The binder covers a mixed surface on its target, a SHOCT domain-containing protein from Eubacteriales: part of a helix, the faces of several strands and two loops. Aromatic and aliphatic side chains lie beside charged and amide-bearing ones, so both packing and polar contacts are on offer. The gains, losses and ties noted here are computed estimates, and so are the structures; none is measured.

Target sequence: MTFEEALEKTIDCVRGKSIFSKLNTAVLVPADWHVDAVKRALLPNEDILFVLYYLVSVASLGTQLNGVFVITDQRVFVCDGNPEHSAFVQIPISSIESATLTGDKRYADLTISSHNELFAVGHKTAIISLAKEAIDTAIYNQSQKAASAETQPSSNETDTIQALKSYKELLDAGVITQEEFEKKKAQLLNL

Starting binder, a 65-residue minibinder: MSEDRRRESRARFIRFLLERAMRAVERLIARTPDPETRFHLSQALKALHTAENAVIEFQRALRRR

Folding the sequences together gives this model.
């Protein structure tokens, strides 16, 4: 879905008639610089599943970011587009070791962890539950893509996706050439 | 000092105060295990960020003049 559609779904979780509800929803609307930064960060064909403009604890940074927490079919990321102090951190879906919802009927936290990163975000349970549904969907869809991509399955279906992501990182870092990447990609996808 | 220079100086001072308040709230959140209390503190922190963003926009408008 579009960024605007995902944002509206999130706000709808907590939209109410009280003056405090209106103040709480107003702070969920990101400034244009955040929206622009998210749209620039999205890869071609990357599908947005969930958006929340809020505070996110980021273990690698040792602090909270005030930014856009985004779940896509490929990754979870936090994007702060503020021109005076920008930041971007991510966890690929394939790297997620756990995604745990904790809390009660009114307030909850979602903690997403990988080998070397942890995001924690807390809000009203309705919003956090929507995020948990999105991350569970992303994990399921990633496992289905890995299964479909193999024509001669190995013992480790997720290893192919991780290998491709690793080789893409090497290409982006200039360690390998585009030709080397395309050859290895064809090899891993059995083409 | 020009009027715009005085406004810019005041804006930077306001942001300094907001940023100090933000760090104090962040420290309190880090020590607060209760989800409801953390949520209310987080709402306060978001309000401080929103205020700073408005001051940043004011500064950007001054620089375009």
């Amino acid at each position: 879905m579009t960024f605007e559609e995902a944002l509206e779904k999130t706000i709808d979780c907590v939209r109410g008639k009280s003056i405090f509800s209106k103040l709480n929803t107003a702070v969920l609307v990101p400034a244009d610089w955040h929206v622009d930064a998210v749209k620039r960060a999205l890869l071609p064909n990357e599908d947005i599943l969930f958006v929340l403009y809020y505070l996110v604890s980021v273990a690698s940074l040792g602090t909270q970011l005030n930014g856009v927490f985004v779940i896509t079919d490929q990754r979870v990321f936090v994007c702060d587009g503020n021109p005076e102090h920008s930041a971007f951190v991510q966890i690929p879906i394939s790297s997620i070791e756990s995604a745990t919802l904790t809390g009660d009927k009114r307030y909850a936290d979602l903690t997403i962890s990988s080998h070397n990163e942890l995001f924690a975000v807390g809000h009203k349970t309705a919003i956090i539950s929507l995020a948990k549904e999105a991350i569970d969907t992303a994990i399921y869809n990633q496992s289905q893509k890995a299964a479909s991509a193999e024509t001669q399955p190995s013992s480790n279906e997720t290893d192919t996706i991780q290998a491709l992501k690793s080789y893409k990182e090497l290409l982006d870092a200039g360690v390998i050439t585009q030709e080397e990447f395309e050859k290895k990609k064809a090899q891993l996808l059995n083409l | 000092m020009s009027e715009d220079r005085r406004r810019e100086s005041r804006a930077r001072f306001i942001r300094f105060l907001l940023e100090r308040a933000m760090r104090a709230v962040e420290r309190l959140i880090a020590r607060t295990p209760d989800p409801e209390t953390r949520f209310h503190l987080s709402q306060a922190l978001k309000a401080l960020h929103t205020a700073e963003n408005a001051v940043i926009e004011f500064q950007r408008a001054l620089r375009r003049r």

In the starting model, helix 2 of the binder supplies most of the interface. Its Glu36 and Arg38 form salt bridges with target Arg106 and Asp109, and its Phe39 packs on target Tyr107, His123 and Lys124. Further along, binder Ser42, Gln43, Leu45, Lys46 and His49 meet target Val27, Tyr54, Leu55 and Asn66. Near the far end, binder Asn53, Ile56 and Glu57 lie against target Trp33, while Arg63, together with Arg15 from helix 1, pairs with target Glu84. This design is the first baseline.

Round 1 tests the substitution Ser42Asp, in the middle of binder helix 2. With Asp42 in place, binding to the target is predicted to be weaker than for the baseline, which stays unchanged. Ser42 packs on target Tyr54; the model cannot place Asp42 with confidence, so its contacts are uncertain. A likely reason is that a negative charge gains little beside the uncharged Tyr54 and Leu55.

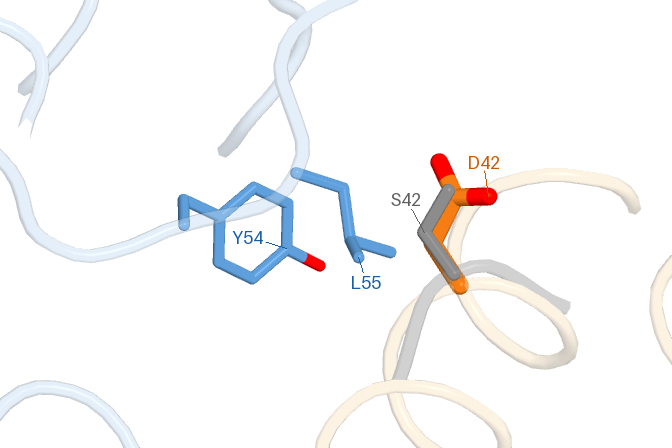
Close-up of Ser42Asp on the binder, with target Tyr54 and Leu55 in blue, the old side chain in gray and the new one in orange. Here and below, any dashes link polar atoms that lie close in one sampled model; some don't hold up in repeat predictions, and the text doesn't count them.

Round 2 tests Pro35Leu, near the start of binder helix 2. Following this substitution, the modelled complex shows improved binding, and Leu35 joins the baseline. Pro35 makes only slight contact with target Tyr107, whereas Leu35 packs on both Tyr107 and Gly103. The larger nonpolar side chain probably covers more of this patch.

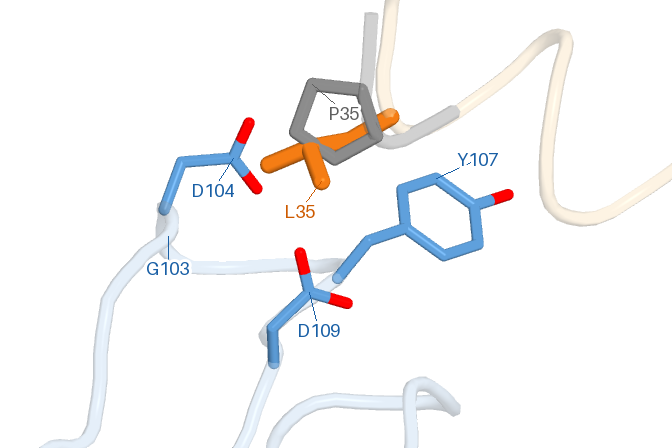
Close-up of Pro35Leu on the binder, with target Gly103, Asp104, Tyr107 and Asp109.

Round 3 tests Ala47Phe, midway along binder helix 2. Provided Phe47 is present, the binder's hold on the target is expected to tighten, and the substitution is carried forward. Ala47 has no lasting contact with the target; Phe47 packs on target Val27. The gain plausibly comes from a large nonpolar ring meeting an aliphatic side chain where little was touching before.

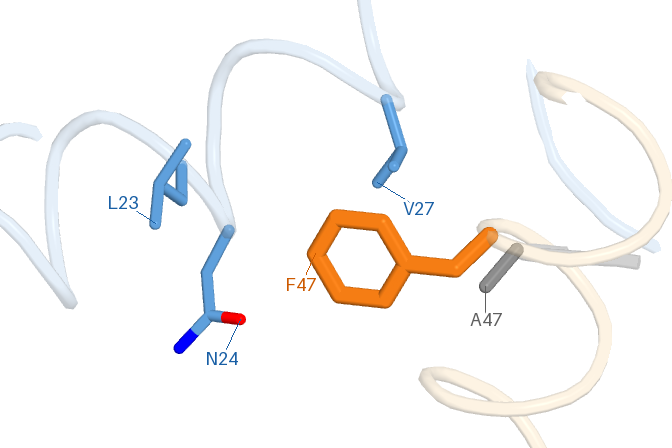
Close-up of Ala47Phe on the binder, with target Leu23, Asn24 and Val27.

Round 4 tests Arg15Phe, on binder helix 1. Predicted binding verdict, Arg15Phe in the binder: steady, with the baseline kept as it is. Arg15 forms a salt bridge with target Glu84, while Phe15 only grazes that residue. Binder Ile56 now packs on Glu84, which may make up part of the loss. The result suggests that this salt bridge contributes little by itself.

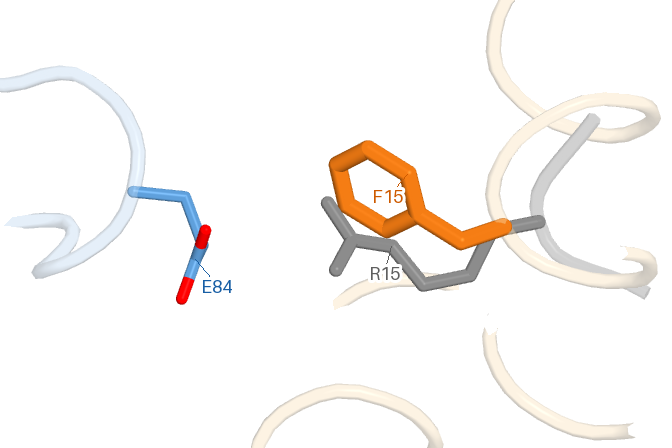
Close-up of Arg15Phe on the binder, with target Glu84.

Round 5 pairs Glu57Gln with Arg63Lys, both toward the far end of binder helix 2. With the two in place, binding to the target is predicted to be about the same as for the baseline, which does not change. Gln57 packs on target Trp33 just as Glu57 does. Lys63 loses the salt bridge that Arg63 makes with target Glu84. Seemingly, neither the charge at 57 nor the ion pair at 63 matters much, though the pair is tested only together here.

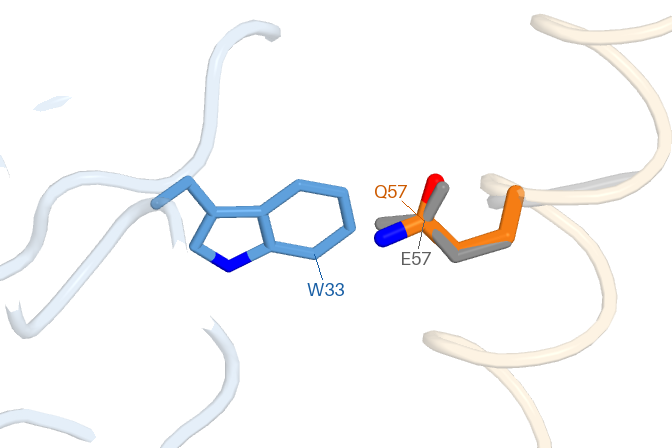
Close-up of Glu57Gln on the binder, with target Trp33.

Round 6 pairs Arg15Asn on helix 1 with Lys46Ala on helix 2. Following these substitutions, the modelled binder–target complex shows impaired binding, and the baseline stands. Asn15 loses the salt bridge with target Glu84. Ala46 still packs on target Val27 and Tyr54, but gives up the packing on Leu55 and the hydrogen bond to Asn66 that Lys46 provides. Elsewhere, binder Ile56 gains packing on Glu84 and Leu35 loses its packing on Tyr107. The short alanine may simply reach too little, but the round cannot separate the two changes.

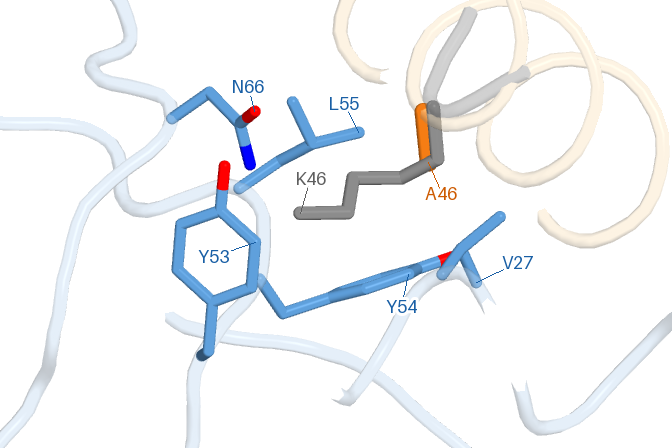
Close-up of Lys46Ala on the binder, with target Val27, Tyr53, Tyr54, Leu55 and Asn66.

Round 7 tests Gln43Leu, on binder helix 2. Provided Leu43 is present, the binder's hold on the target is expected to loosen, so Gln43 stays in the baseline. Gln43 both hydrogen-bonds to and packs on target Tyr54. Leu43 loses both contacts and packs on target Asn24 instead, while binder Ile56 picks up packing on Glu84. A nonpolar side chain cannot replace the lost hydrogen bond, which probably accounts for some of the decline.

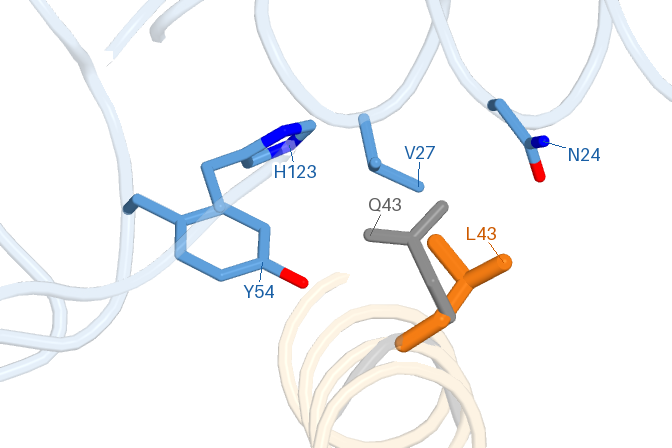
Close-up of Gln43Leu on the binder, with target Asn24, Val27, Tyr54 and His123.

Round 8 pairs Ser42Tyr with Leu45Tyr, close together on binder helix 2. Predicted binding verdict, Ser42Tyr and Leu45Tyr in the binder: much worsened, and neither is kept. Locally, contacts increase: Tyr42 packs on target Tyr54, Leu55 and Gly122, and Tyr45 on Leu55 and Asn66. Yet binder Lys46 loses its packing on Leu55, and both Asn53 and Glu57 lose theirs on Trp33. Two bulky rings may crowd the helix away from contacts it already has; which one does more harm is unknown.

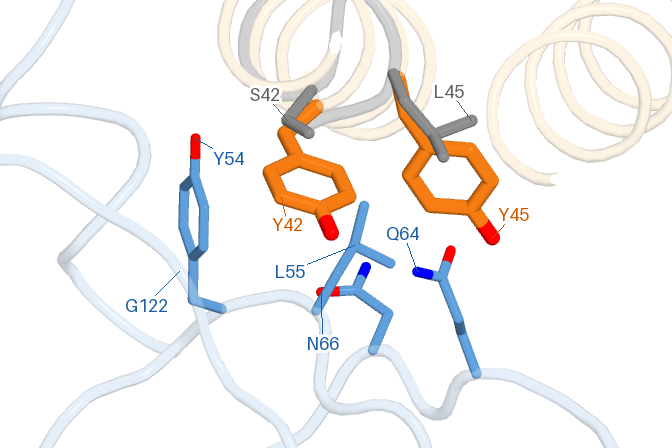
Close-up of Ser42Tyr and Leu45Tyr on the binder, with target Tyr54, Leu55, Gln64, Asn66 and Gly122.

Round 9 tests Arg63Gln, near the end of binder helix 2. With Gln63 in place, binding to the target is predicted to be about the same as for the baseline, which remains. Arg63 makes a salt bridge with target Glu84; uncharged Gln63 has no lasting contact. As an inference, this ion pair adds little to the computed strength.

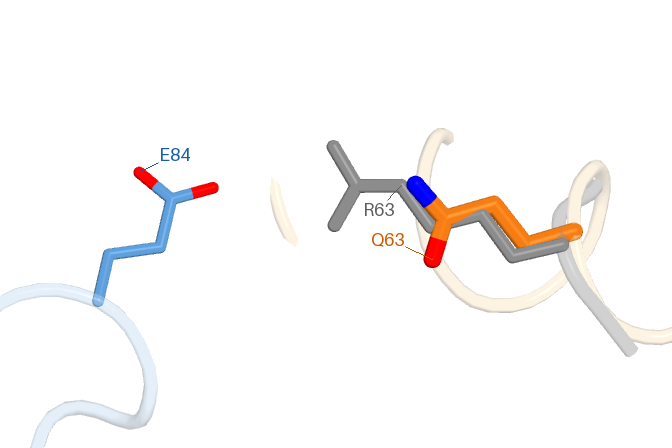
Close-up of Arg63Gln on the binder, with target Glu84.

Round 10 tests Gln59Lys, also in the last part of binder helix 2. Following this substitution, the modelled complex shows unchanged binding, and Gln59 stays. Gln59 has only passing contact with target Glu84, while Lys59 forms a salt bridge with it. The opposite charges match, but Glu84 lies in a loop, where water may already satisfy its charge.

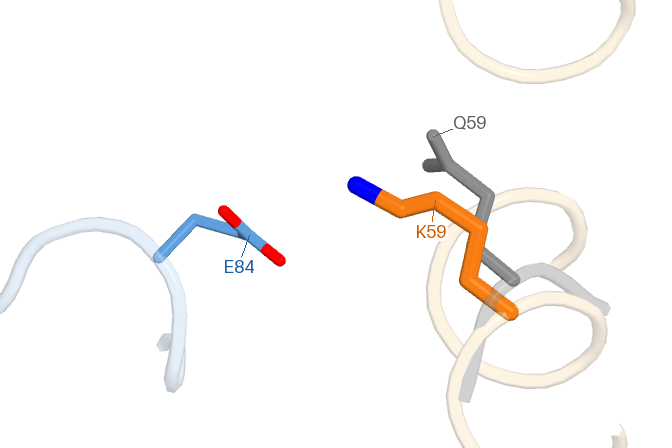
Close-up of Gln59Lys on the binder, with target Glu84.

Round 11 tests Glu57Ala, on binder helix 2. Provided Ala57 is present, the binder's hold on the target is expected to stay the same, and the baseline does too. Glu57 packs on target Trp33; the smaller Ala57 makes no steady contact. That packing therefore appears to be worth little.

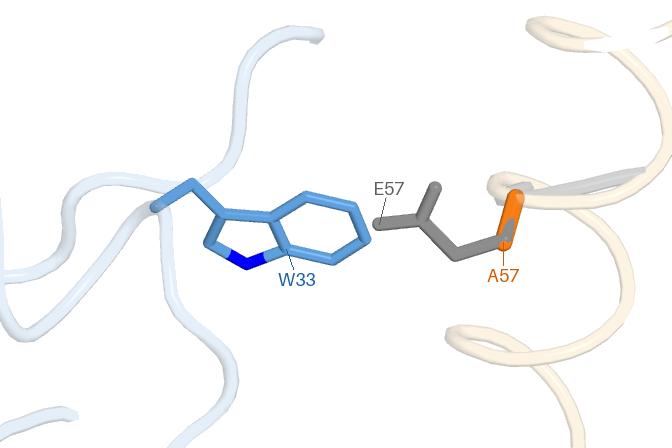
Close-up of Glu57Ala on the binder, with target Trp33.

Round 12 pairs Gln43Ile with Glu57Trp, both on binder helix 2. Predicted binding verdict, Gln43Ile and Glu57Trp in the binder: steady, with neither carried forward. Ile43 loses the hydrogen bond to target Tyr54 but keeps packing on it, and adds Asn24. Trp57 packs on target Trp33, as Glu57 does. Binder Phe39 also gains packing on Asn24, Ser42 a hydrogen bond to Tyr54, and Ile56 packing on Glu84. These gains may offset the lost bond, though the pairing hides what each substitution does.

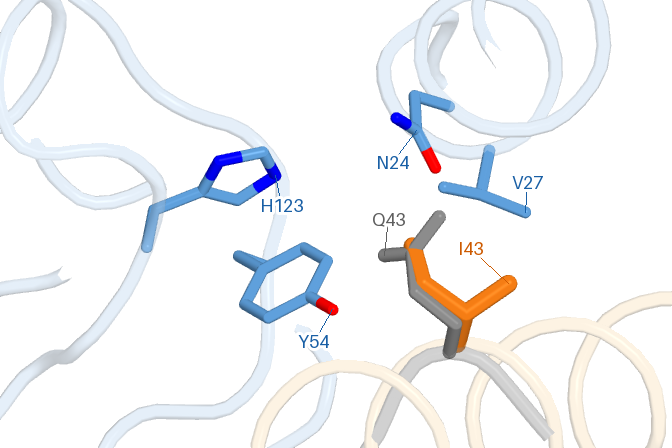
Close-up of Gln43Ile on the binder, with target Asn24, Val27, Tyr54 and His123.

Round 13 tests Lys46Asn, at the center of binder helix 2. With Asn46 in place, binding to the target is predicted to be far weaker than for the baseline, so Lys46 stays. Asn46 keeps the hydrogen bond to target Asn66 and the packing on Tyr54, and adds a hydrogen bond to the backbone of Val27. It loses the packing on the Val27 and Leu55 side chains. The shorter side chain probably covers too little, and the extra polar contact does not compensate.

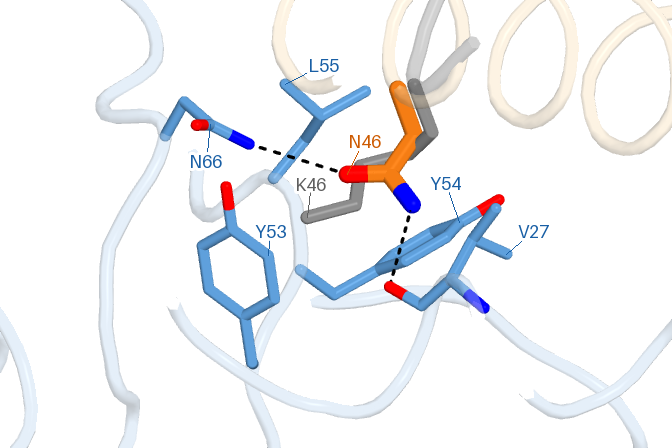
Close-up of Lys46Asn on the binder, with target Val27, Tyr53, Tyr54, Leu55 and Asn66.

Round 14 pairs Phe39Tyr with Arg60Met, both on binder helix 2. Following these substitutions, the modelled binder–target complex shows improved binding, and both enter the baseline. Tyr39 packs on target Tyr107, His123 and Lys124, exactly as Phe39 does. Met60 only brushes target Trp33 and Pro83, where Arg60 packs on them. The listed contacts do not explain the gain. Tyrosine's added polarity may suit this mixed patch, but the credit cannot be divided.

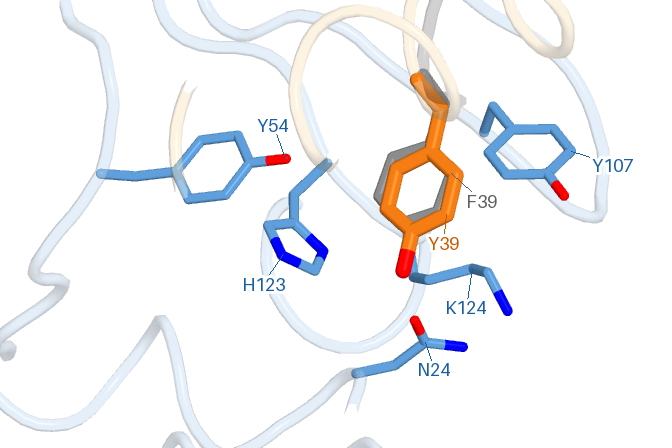
Close-up of Phe39Tyr on the binder, with target Asn24, Tyr54, Tyr107, His123 and Lys124.

Round 15 pairs Leu45Lys with Thr50Tyr on binder helix 2. Provided both are present, the binder's hold on the target is expected to stay level, and the baseline is kept. Lys45 still packs on target Leu55 and adds a hydrogen bond to Gln64. Tyr50 merely skims target Ala26, as Thr50 does Val27. Binder Glu26 gains contacts with target Thr63 and Gln64, while Gln43 loses a hydrogen bond to the backbone of Asn24. Gains and losses seem to balance.

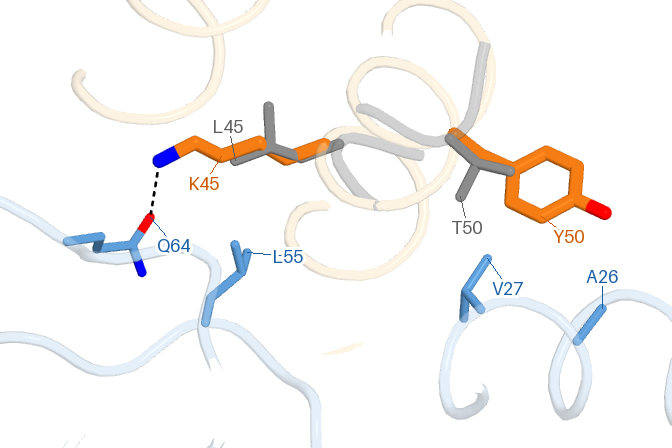
Close-up of Leu45Lys and Thr50Tyr on the binder, with target Ala26, Val27, Leu55 and Gln64.

Round 16 pairs Ser42Asp with Lys46Val on binder helix 2. Predicted binding verdict, Ser42Asp and Lys46Val in the binder: much worsened, with both left out. Asp42 shifts its packing from target Tyr54 to Leu55. Val46 keeps the packing on Val27, Tyr54 and Leu55, but not the hydrogen bond to Asn66. Binder His49 also loses its bond to Asn66, Gln43 its bond to the backbone of Asn24, and Leu35 its packing on Gly103; Arg63 gains a salt bridge with Glu84. Lost polar contacts are a plausible cause, shared between the two substitutions in unknown proportion.

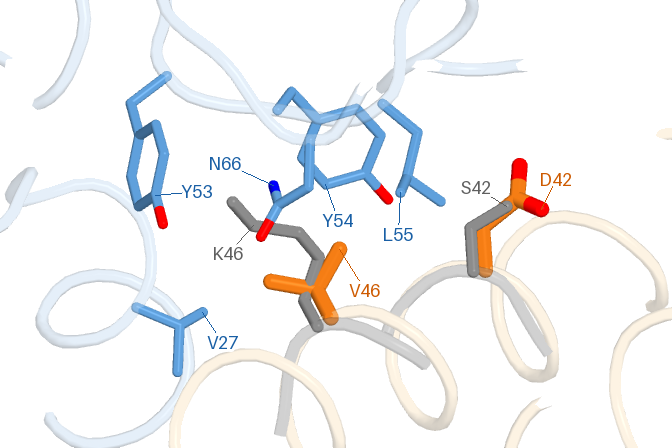
Close-up of Lys46Val and Ser42Asp on the binder, with target Val27, Tyr53, Tyr54, Leu55 and Asn66.

Round 17 tests Tyr39Met, on binder helix 2. With Met39 in place, binding to the target is predicted to be far weaker than for the baseline, which keeps Tyr39. Met39 still packs on target Tyr107 and His123 and adds Tyr54, but loses Lys124. Binder Leu35 also loses its packing on Gly103, while the backbone of Gln43 gains a hydrogen bond to Tyr54. Methionine is nonpolar but not aromatic, so the loss of the ring is a likely reason.

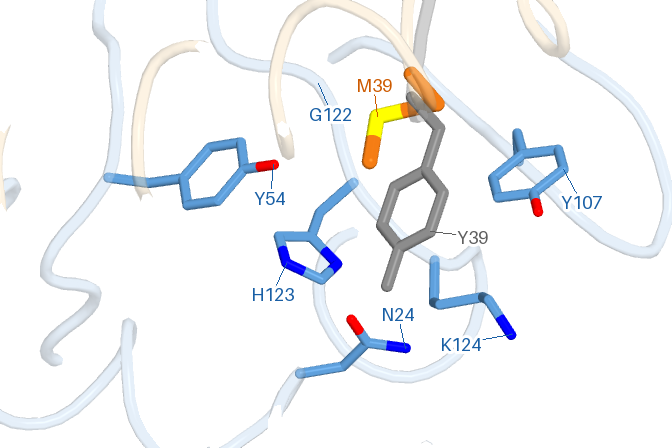
Close-up of Tyr39Met on the binder, with target Asn24, Tyr54, Tyr107, Gly122, His123 and Lys124.

The best design overall is therefore the baseline from round 14, carrying Pro35Leu, Ala47Phe, Phe39Tyr and Arg60Met. Its binding is predicted to be far stronger than that of the starting design.

Final binder: MSEDRRRESRARFIRFLLERAMRAVERLIARTPDLETRYHLSQALKFLHTAENAVIEFQMALRRR

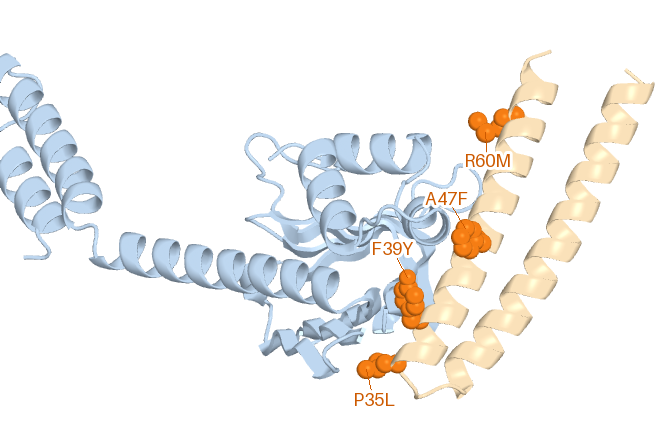
The whole final complex, with the target in pale blue, the binder in pale orange and the side chains that differ from the start as orange spheres.

What this target wants, as far as the predictions show, is a binder helix that combines nonpolar cover with well-placed polar contacts. They favor leucine at 35, against target Gly103 and Tyr107, and phenylalanine at 47, against Val27. At 39 they favor an aromatic side chain over methionine beside Tyr107, His123 and Lys124; tyrosine's edge over phenylalanine is unproven, because it arrives with Met60. At 46 they favor lysine, long enough to pack on Val27, Tyr54 and Leu55 while hydrogen-bonding to Asn66. Asparagine there is much worse, and alanine and valine appear only in losing pairs.

Small, uncharged serine is the safest choice at 42: aspartate fails alone, and tyrosine fails alongside Tyr45. Glutamine is favored over leucine at 43, although isoleucine holds level when paired with Trp57. Position 45 seems to accept lysine as well as leucine. Position 57 looks tolerant, and salt bridges to Glu84 from 15, 59 or 63 add little. The predictions advise against trading Lys46's combined contacts for a single one, placing a negative charge at 42, or counting added contacts without checking what is lost elsewhere.